Client: The target is the DNA mismatch repair protein MutT from a Bacillota bacterium, and the binder is a nanobody. Numbering runs sequentially along each chain as shown.
Target: MRELHGEETSAGGVVWHQGRVLVLRNFRGEYIFPKGHIEAGETPPEAALREVAEESGLAATIISPLPDTTYSYQRVHGGTQEKRVIWFNMEAISDQIAVDGVEIRWGSFMSPWEAQRRLTHALDRQLLDQSTIAMQKR
Starting nanobody: QVQLQESGGGLVQPGGSLRLSCAASGTGASLKYMGWYRQAPGKERELVASILRKDNTDYAESVEGRFTISRDNVKNTLYLQMNSLKPEDTAMYYCRDFIKQSWGQGTQVTVSS

This is the structural model for those sequences.
Amino acid sequence: MRELHGEETSAGGVVWHQGRVLVLRNFRGEYIFPKGHIEAGETPPEAALREVAEESGLAATIISPLPDTTYSYQRVHGGTQEKRVIWFNMEAISDQIAVDGVEIRWGSFMSPWEAQRRLTHALDRQLLDQSTIAMQKR
Amino acid sequence: QVQLQESGGGLVQPGGSLRLSCAASGTGASLKYMGWYRQAPGKERELVASILRKDNTDYAESVEGRFTISRDNVKNTLYLQMNSLKPEDTAMYYCRDFIKQSWGQGTQVTVSS
């Protein structure tokens, strides 16, 4: 049986600029997309835009929704924890990345092909495929 | 709800100057990630200037060196100082809150001799 907690719902963005996609590296060495917890009083799009801005220093415009991702993990104190991320395709207003330096170590816009090679998690690689298809219709 | 209200537009001769203002109000109003856009007749809105955290600014190539974006966090107001205005700067100018995805109603700038 799965329990859902508010801290387990996040929002994030697959952020494009001129055909390249933003990939971040956290201090655990993982290559990821920007995301974070939805705060009280935020809509999922607002949380996604805020997290992109906080982690990458970029402002962006939402282009379209993307499918949610979900995954489960075993908590140290028992029980299965489910994490859900609500995703959006985004276009950044510039490529001037300024990472927060606390949670995020590095960031770069790269080709979708390079991003596929670098992204740490299979779910993020699948999301990139979906995002690439959606952005090509633009 | 964030409400944005632009002002300061008008008619000006080429080479002149104007300062646009955008007052932000309402629940959650913030000036952290803001921009100015413009829309000339028959064209799409285009980003003219942005100001992000730590006062990082960026400008469209067509206005670089002539326009300056700034903000006053005490007055909760965004500004666009426009110098050396050209006829091609004629447009409706809008402020944008990138996080709240809010637009103002716009203020008209007309540059003609």
How does the starting design sit?

Consultant: It is modelled against the helix carrying the target's Pro45 to Ser56, the strand residues Ala60 to Ile62, and loops around Leu58, Ala59 and Ile93 to Asp100. Binding here, like every structure shown, is computed by a structure prediction model; no assay has measured it. In CDR3, the binder's Phe98 rests against Ala59 and Ile93, Ile99 against Leu49 and Arg50, and Gln101 against Leu49, while Lys100 forms a salt bridge with Glu46. In CDR2, Arg53 hydrogen-bonds to the backbone of Glu54 and Ala98. Tyr33 in CDR1 meets Ala53, and framework Leu47 meets Ile93. This is the first reference.

Client: Take CDR3 first, with p.Phe98Met + p.Lys100Arg. How does that variant do?

Consultant: It is predicted to be highly damaging, so the reference stays. Phe98 covers Ala59 and Ile93, and Lys100 pairs with Glu46; the model cannot place the variant reliably enough to show what replaces them. Arginine keeps the positive charge, so losing the aromatic ring may matter more, but the pair leaves that open.

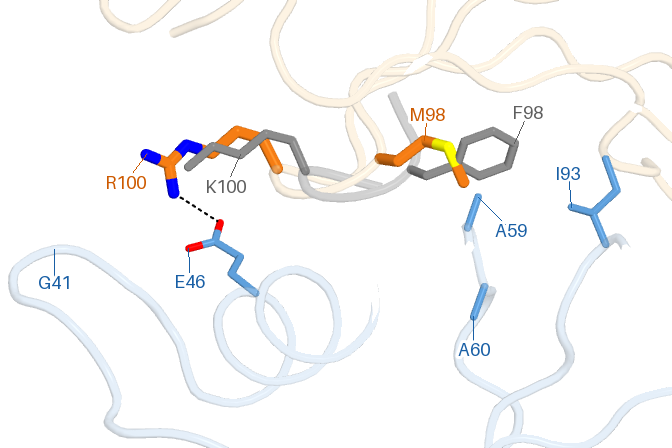
p.Phe98Met + p.Lys100Arg near target residues Glu46, Ala59 and Ile93, with the old side chains gray, the new ones orange and the target blue. Throughout, dashed lines are the polar contacts of just the one model drawn; the text goes by what most predictions agree on, which may be fewer bonds.

Client: And p.Tyr33Phe + p.Thr57Ile, in CDR1 and CDR2?

Consultant: This one underperforms the reference in silico and is not carried forward. Phe33 still lies against the target's Ala53, as Tyr33 does, and residue 57 has no steady target contact before or after. The contacts therefore don't explain the drop, and the two mutations cannot be separated.

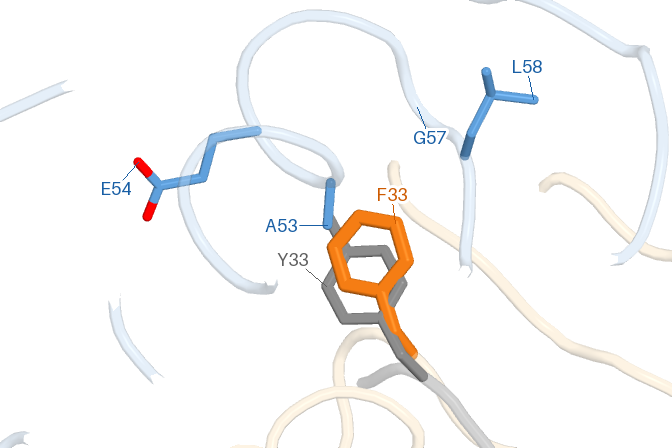
p.Tyr33Phe beside target residues Ala53, Glu54, Gly57 and Leu58.

Client: What about p.Ser50Gly + p.Leu52Tyr, both in CDR2?

Consultant: The modelled interaction gets far weaker, and the reference stands. Ser50 only grazes Ile93, and Leu52 makes light contact with Gly57, Ala59 and Ile93. The variant has no dependable pose. Tyrosine's bulk may be hard to fit at position 52, though the glycine could contribute too.

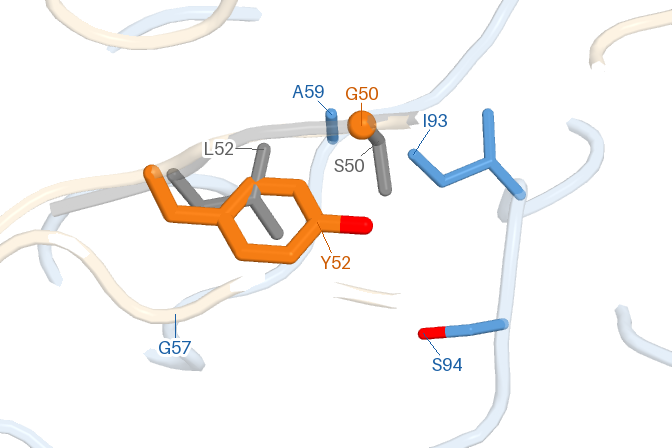
p.Ser50Gly + p.Leu52Tyr, laid onto the earlier design's pose, near target residues Gly57, Ala59, Ile93 and Ser94.

Client: Now a single mutation in CDR3, p.Ile99Tyr.

Consultant: Predicted to be strongly deleterious, so it is dropped. Ile99 sits against the side chains of Leu49 and Arg50 on the target's helix, and with tyrosine there the model no longer settles on a trustworthy complex. The likely problem is swapping a compact, greasy side chain for a larger one with a polar hydroxyl.

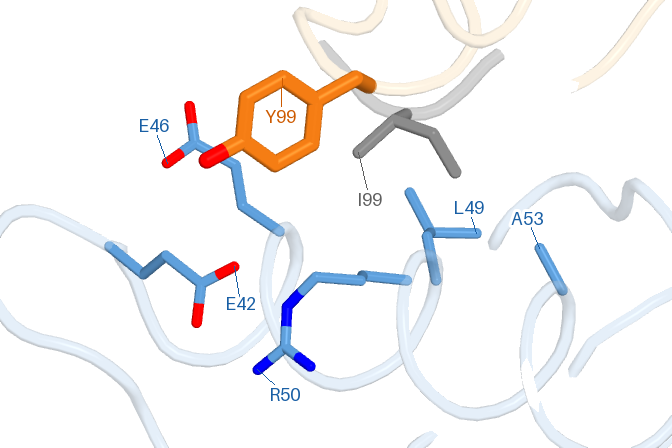
p.Ile99Tyr facing target residues Glu46, Leu49, Arg50 and Ala53.

Client: Does p.Asp58Ser + p.Ile99Asp fare differently?

Consultant: No, it is also far worse than the reference, which is kept. Asp58 in CDR2 has only a slight touch on Ser94, whereas Ile99 has its contacts with Leu49 and Arg50. No replacement contacts can be read with confidence. A charged aspartate is a poor match for Leu49, which may weigh most, but the pair isn't resolved.

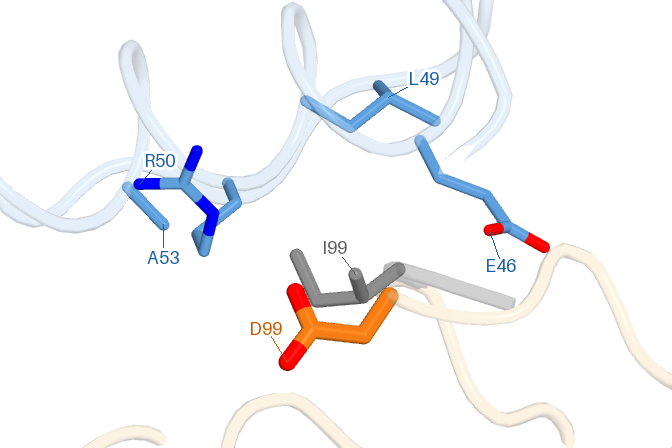
p.Ile99Asp, laid onto the earlier design's pose, near target residues Glu46, Leu49, Arg50 and Ala53.

Client: Then p.Ile99Phe + p.Gln101Leu, which makes both CDR3 positions hydrophobic?

Consultant: It underperforms by a wide margin in silico, and the reference remains. Both original residues touch Leu49, and Ile99 also touches Arg50; the variant's own placement is too uncertain to interpret. Greasiness alone evidently isn't enough here. Phenylalanine's size is a plausible obstacle, with the leucine's share unknown.

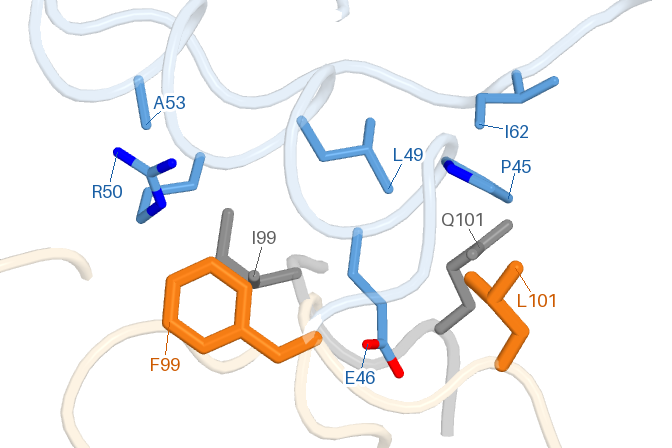
p.Ile99Phe + p.Gln101Leu around target residues Glu46, Leu49, Arg50 and Ile62.

Client: Next, three together: p.Tyr33Val + p.Arg53Tyr + p.Lys54Arg.

Consultant: This variant is predicted to be advantageous and becomes the new reference. Val33 moves its contact from Ala53 to Ala59. Tyr53 now lies against Ala53 and Glu54, giving up Arg53's hydrogen bonds, while Arg54 hydrogen-bonds to the backbone of Ala98, where Lys54 had no steady contact. Leu52 gains Leu58, and Ile99 loses Leu49. The gain may come from a better split of roles between 53 and 54, but it belongs to the trio.

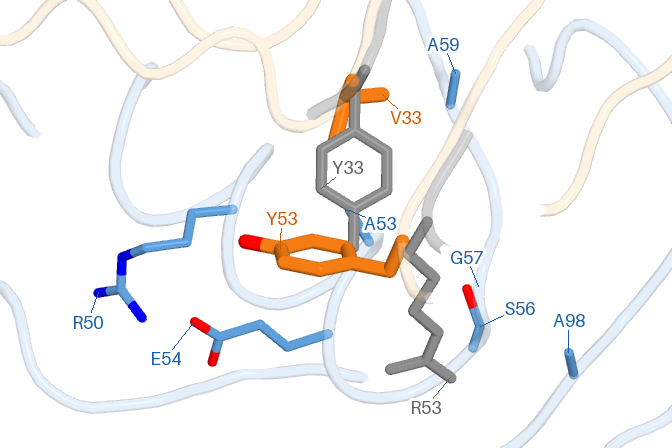
p.Tyr33Val + p.Arg53Tyr near target residues Ala53, Glu54, Ala59 and Ala98.

Client: On that reference, what does p.Leu52Thr + p.Lys100Arg do?

Consultant: It outperforms the reference in silico and replaces it. Leu52 leans on Leu58; Thr52 instead hydrogen-bonds to the backbone of Gly57 and touches Ala59. Arg100 stays against Glu46, though the salt bridge isn't registered in this model. Arg54 also gains the backbone of Glu54 and a contact with Asp100. A small side chain that can hydrogen-bond plausibly suits position 52, but neither mutation is isolated.

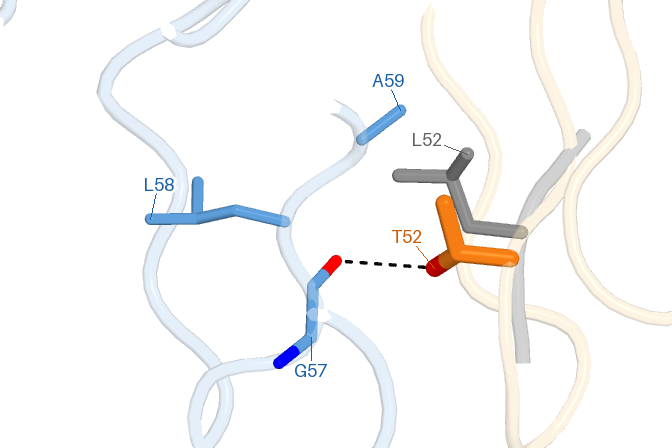
p.Leu52Thr beside target residues Gly57, Leu58 and Ala59.

Client: Back to position 99, with p.Ile99Asn?

Consultant: Predicted to be severely damaging; the reference holds. Ile99 now rests against Glu46 and Arg50, and the asparagine variant yields no pose worth trusting. Even between two charged residues, a polar amide seems a poor stand-in for a hydrophobic side chain.

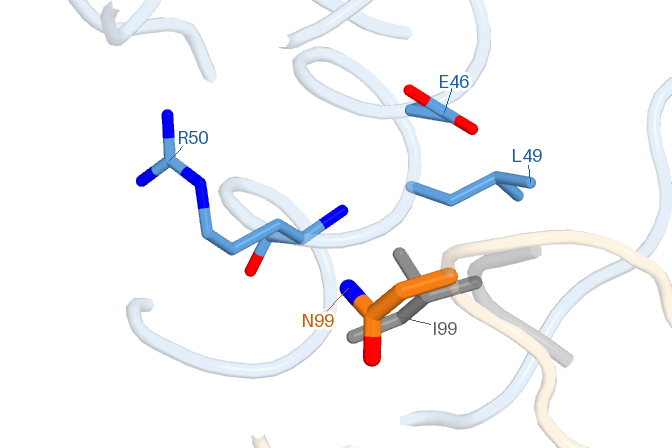
p.Ile99Asn facing target residues Glu46, Leu49 and Arg50.

Client: And p.Asp58His, at the CDR2 position facing Gln96?

Consultant: The modelled interaction gets stronger, and this becomes the reference. Asp58 already contacts and hydrogen-bonds to Gln96; His58 keeps both and adds Ser94. Nearby, Asn56 gains hydrogen bonds to the backbone of Gly57 and Gln96, plus contact with Ala98. Histidine's larger, aromatic side chain probably covers this polar loop better, and as a single mutation it earns the credit.

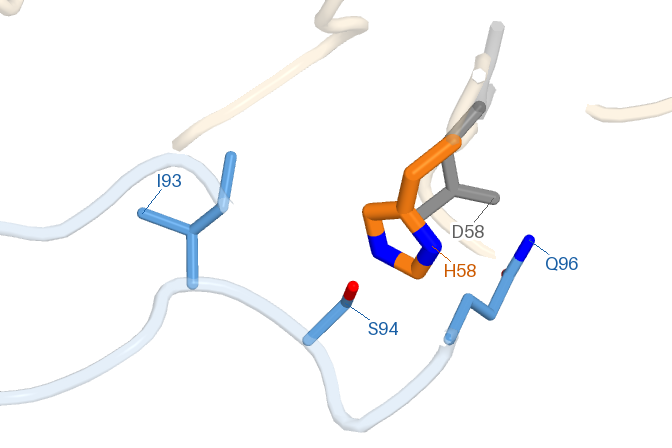
p.Asp58His near target residues Ile93, Ser94 and Gln96.

Client: How does p.Ile99Met compare with it?

Consultant: It is predicted to be deleterious, so the reference is unchanged. Met99 keeps Arg50 but loses Glu46, and Asn56 drops all the contacts it has just gained. Methionine is hydrophobic too, so its longer, more flexible shape may be what fits less well.

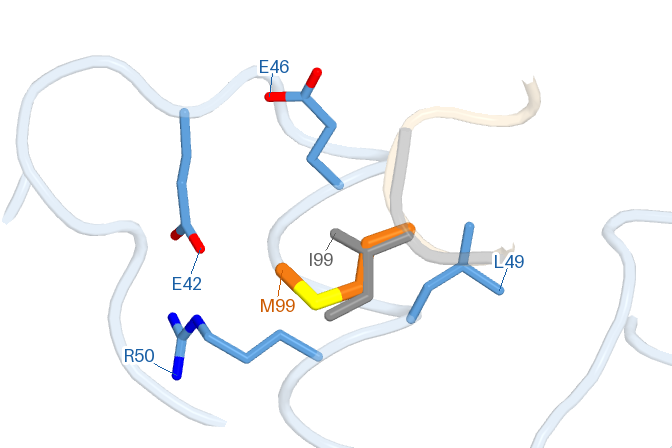
p.Ile99Met beside target residues Glu46, Leu49 and Arg50.

Client: What of p.Arg54Lys + p.Ile99Trp?

Consultant: It is far weaker by prediction and goes no further. Arg54 hydrogen-bonds to the backbone of Glu54 and Ala98 and lies along Asp100; Ile99 contacts Glu46 and Arg50. What becomes of those contacts is unclear, because the model is unsure of the whole arrangement. Tryptophan's bulk at 99 is a reasonable suspect, but the lysine isn't cleared.

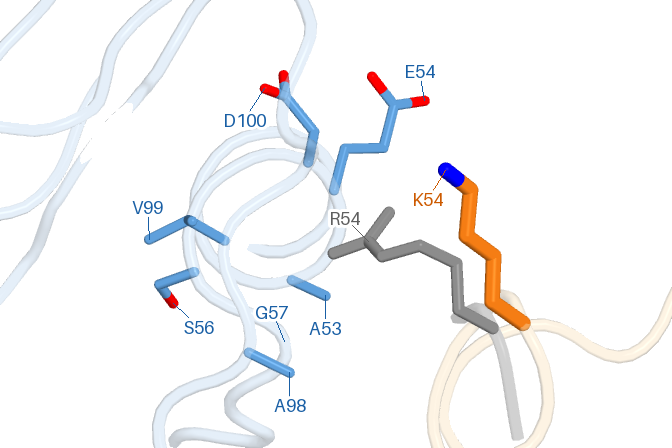
p.Arg54Lys, laid onto the earlier design's pose, near target residues Glu54, Ala98 and Asp100.

Client: Does p.Thr52Arg + p.Arg96His, in CDR2 and CDR3, help?

Consultant: It is predicted to be very damaging, and the reference stays. Arg52 trades Thr52's contacts with Gly57 and Ala59 for hydrogen bonds to the backbone of Ala53, Glu54 and Ala98. Residue 96 makes only faint contact either way. The binder shifts, and Val33, Leu47 and Tyr53 lose contacts. A long, charged side chain may not fit where threonine does, so new hydrogen bonds don't guarantee a better complex.

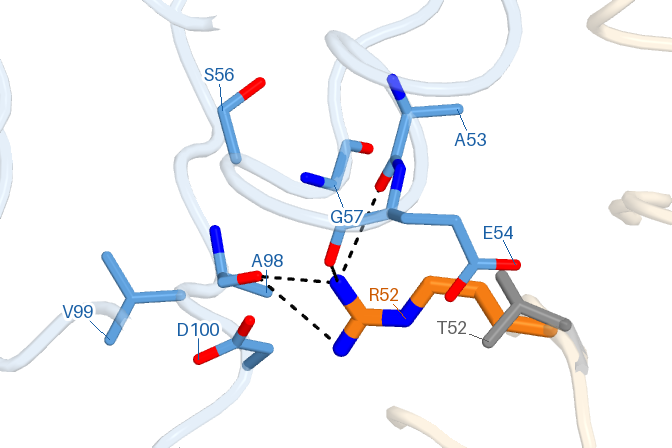
p.Thr52Arg, with the old binder laid onto the new pose, near target residues Ala53, Glu54, Gly57 and Ala98.

Client: Then three in CDR2: p.Ser50Arg + p.Tyr53Gln + p.Arg54Leu.

Consultant: This underperforms heavily in silico and is set aside. Tyr53 covers Ala53 and Glu54, Arg54 holds two backbone hydrogen bonds, and Ser50 merely brushes Ile93. The new arrangement is too uncertain to read. Leucine cannot make Arg54's side-chain hydrogen bonds, which likely hurts, though the three changes are confounded.

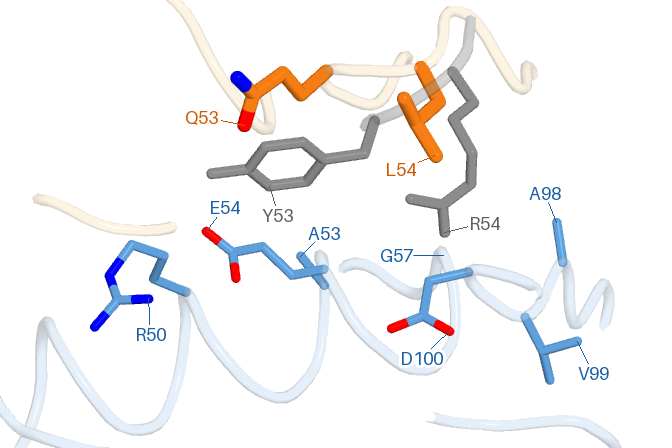
p.Tyr53Gln + p.Arg54Leu, laid onto the earlier design's pose, near target residues Ala53, Glu54, Ala98 and Asp100.

Client: And p.Asn56Gly + p.Phe98Leu + p.Arg100Ile?

Consultant: Predicted to be damaging, so the reference persists. Gly56 loses every steady contact Asn56 has. Leu98 has only loose contacts where Phe98 covers Ala59, Thr61 and Ile93, and Ile100 loses the salt bridge with Glu46, since it carries no charge. Ile99 regains Leu49, which doesn't compensate. The blame can't be divided.

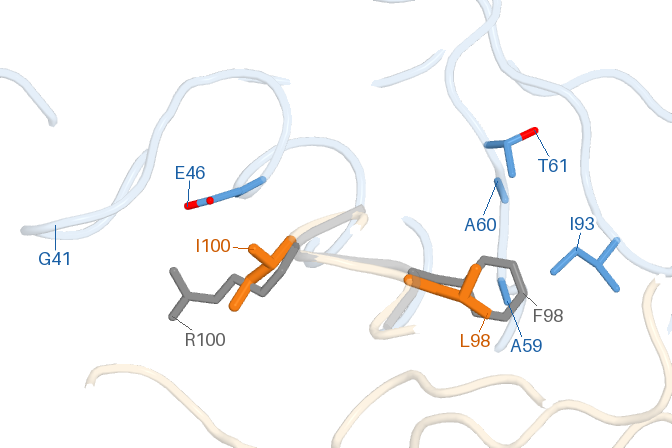
p.Phe98Leu + p.Arg100Ile near target residues Glu46, Ala59, Thr61 and Ile93.

Client: What if only residue 100 changes, with p.Arg100Lys?

Consultant: It is tolerated: the prediction is essentially neutral, so the reference keeps arginine. Lys100 preserves both the contact and the salt bridge with Glu46, which suggests that positive charge matters more here than which residue supplies it.

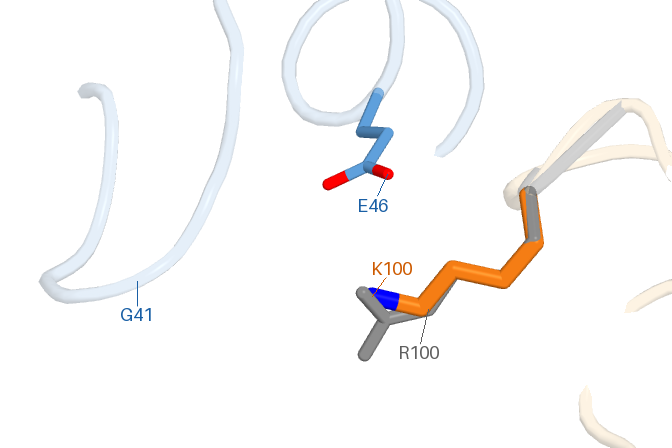
p.Arg100Lys facing target residues Gly41 and Glu46.

Client: Try p.Tyr53Asn + p.Arg54Ile in CDR2.

Consultant: The modelled interaction gets weaker, and the variant is not adopted. Asn53 has only slight contact with Ala53 and Glu54, and Ile54 loses Arg54's hydrogen bonds and its reach to Asp100. Thr52 also lets go of Gly57 and Ala59. Smaller or nonpolar replacements probably cover and bond less, but the pair shares the result.

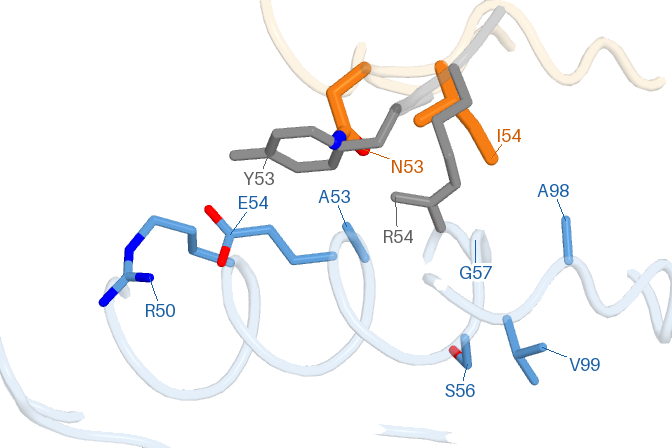
p.Tyr53Asn + p.Arg54Ile near target residues Ala53, Glu54, Gly57 and Ala98.

Client: And p.Tyr53Leu + p.Phe98Thr?

Consultant: It is predicted to be profoundly deleterious, leaving the reference in place. Leu53 still covers Ala53 and Glu54, but Thr98 has only glancing contact with Leu49 and Ala60 in place of Phe98's broad cover. Asn56 also loses its hydrogen bonds. The small, polar threonine is the likelier culprit, without proof from a single mutation.

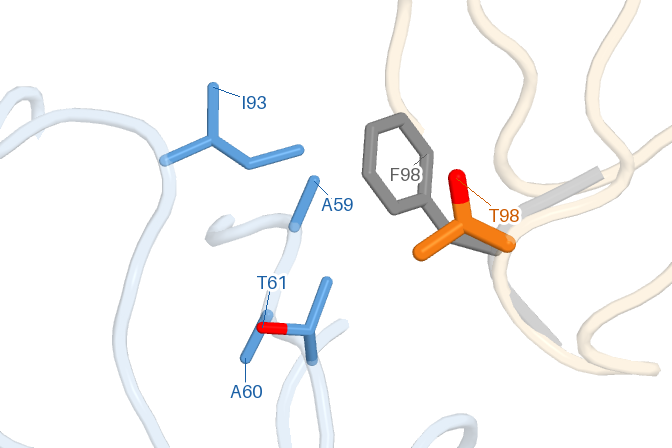
p.Phe98Thr near target residues Ala59, Ala60, Thr61 and Ile93.

Client: That is the last variant. Which design stands at the end?

Consultant: The p.Asp58His reference, which also carries Val33, Thr52, Tyr53, Arg54 and Arg100. It is predicted to be far better than the starting design, with a confidently modelled interface.
Final nanobody: QVQLQESGGGLVQPGGSLRLSCAASGTGASLKVMGWYRQAPGKERELVASITYRDNTHYAESVEGRFTISRDNVKNTLYLQMNSLKPEDTAMYYCRDFIRQSWGQGTQVTVSS

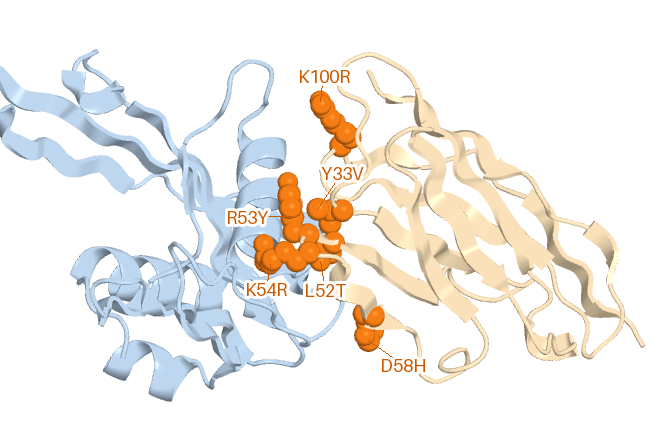
The whole final complex, with the target pale blue, the binder pale orange and the side chains that differ from the start shown as orange spheres.

Client: What, then, does this target want from a binder?

Consultant: The predictions favor a compact, hydrophobic isoleucine at 99, against Glu46 and Arg50. This is the firmest lesson: tyrosine, asparagine and methionine each fail alone, and aspartate, phenylalanine and tryptophan fail in combinations. Position 100 wants a positive charge facing Glu46, from lysine or arginine alike. Position 98 appears to want phenylalanine's aromatic cover over Ala59, Thr61 and Ile93; methionine, leucine and threonine all lose, but always with partners.

In CDR2, histidine at 58 is favored for Ser94 and Gln96. The rest is more tentative: a small threonine at 52 by Gly57 and Ala59, rather than tyrosine or arginine; tyrosine at 53 over Ala53 and Glu54; arginine at 54 for the backbone of Glu54 and Ala98; and asparagine at 56 for Gly57 and Gln96. Valine at 33 arrives only within a winning trio, and Gln101 is never tested alone. What to avoid is bulk or polarity at 99, loss of charge at 100, and trusting a new hydrogen bond that shifts the whole binder.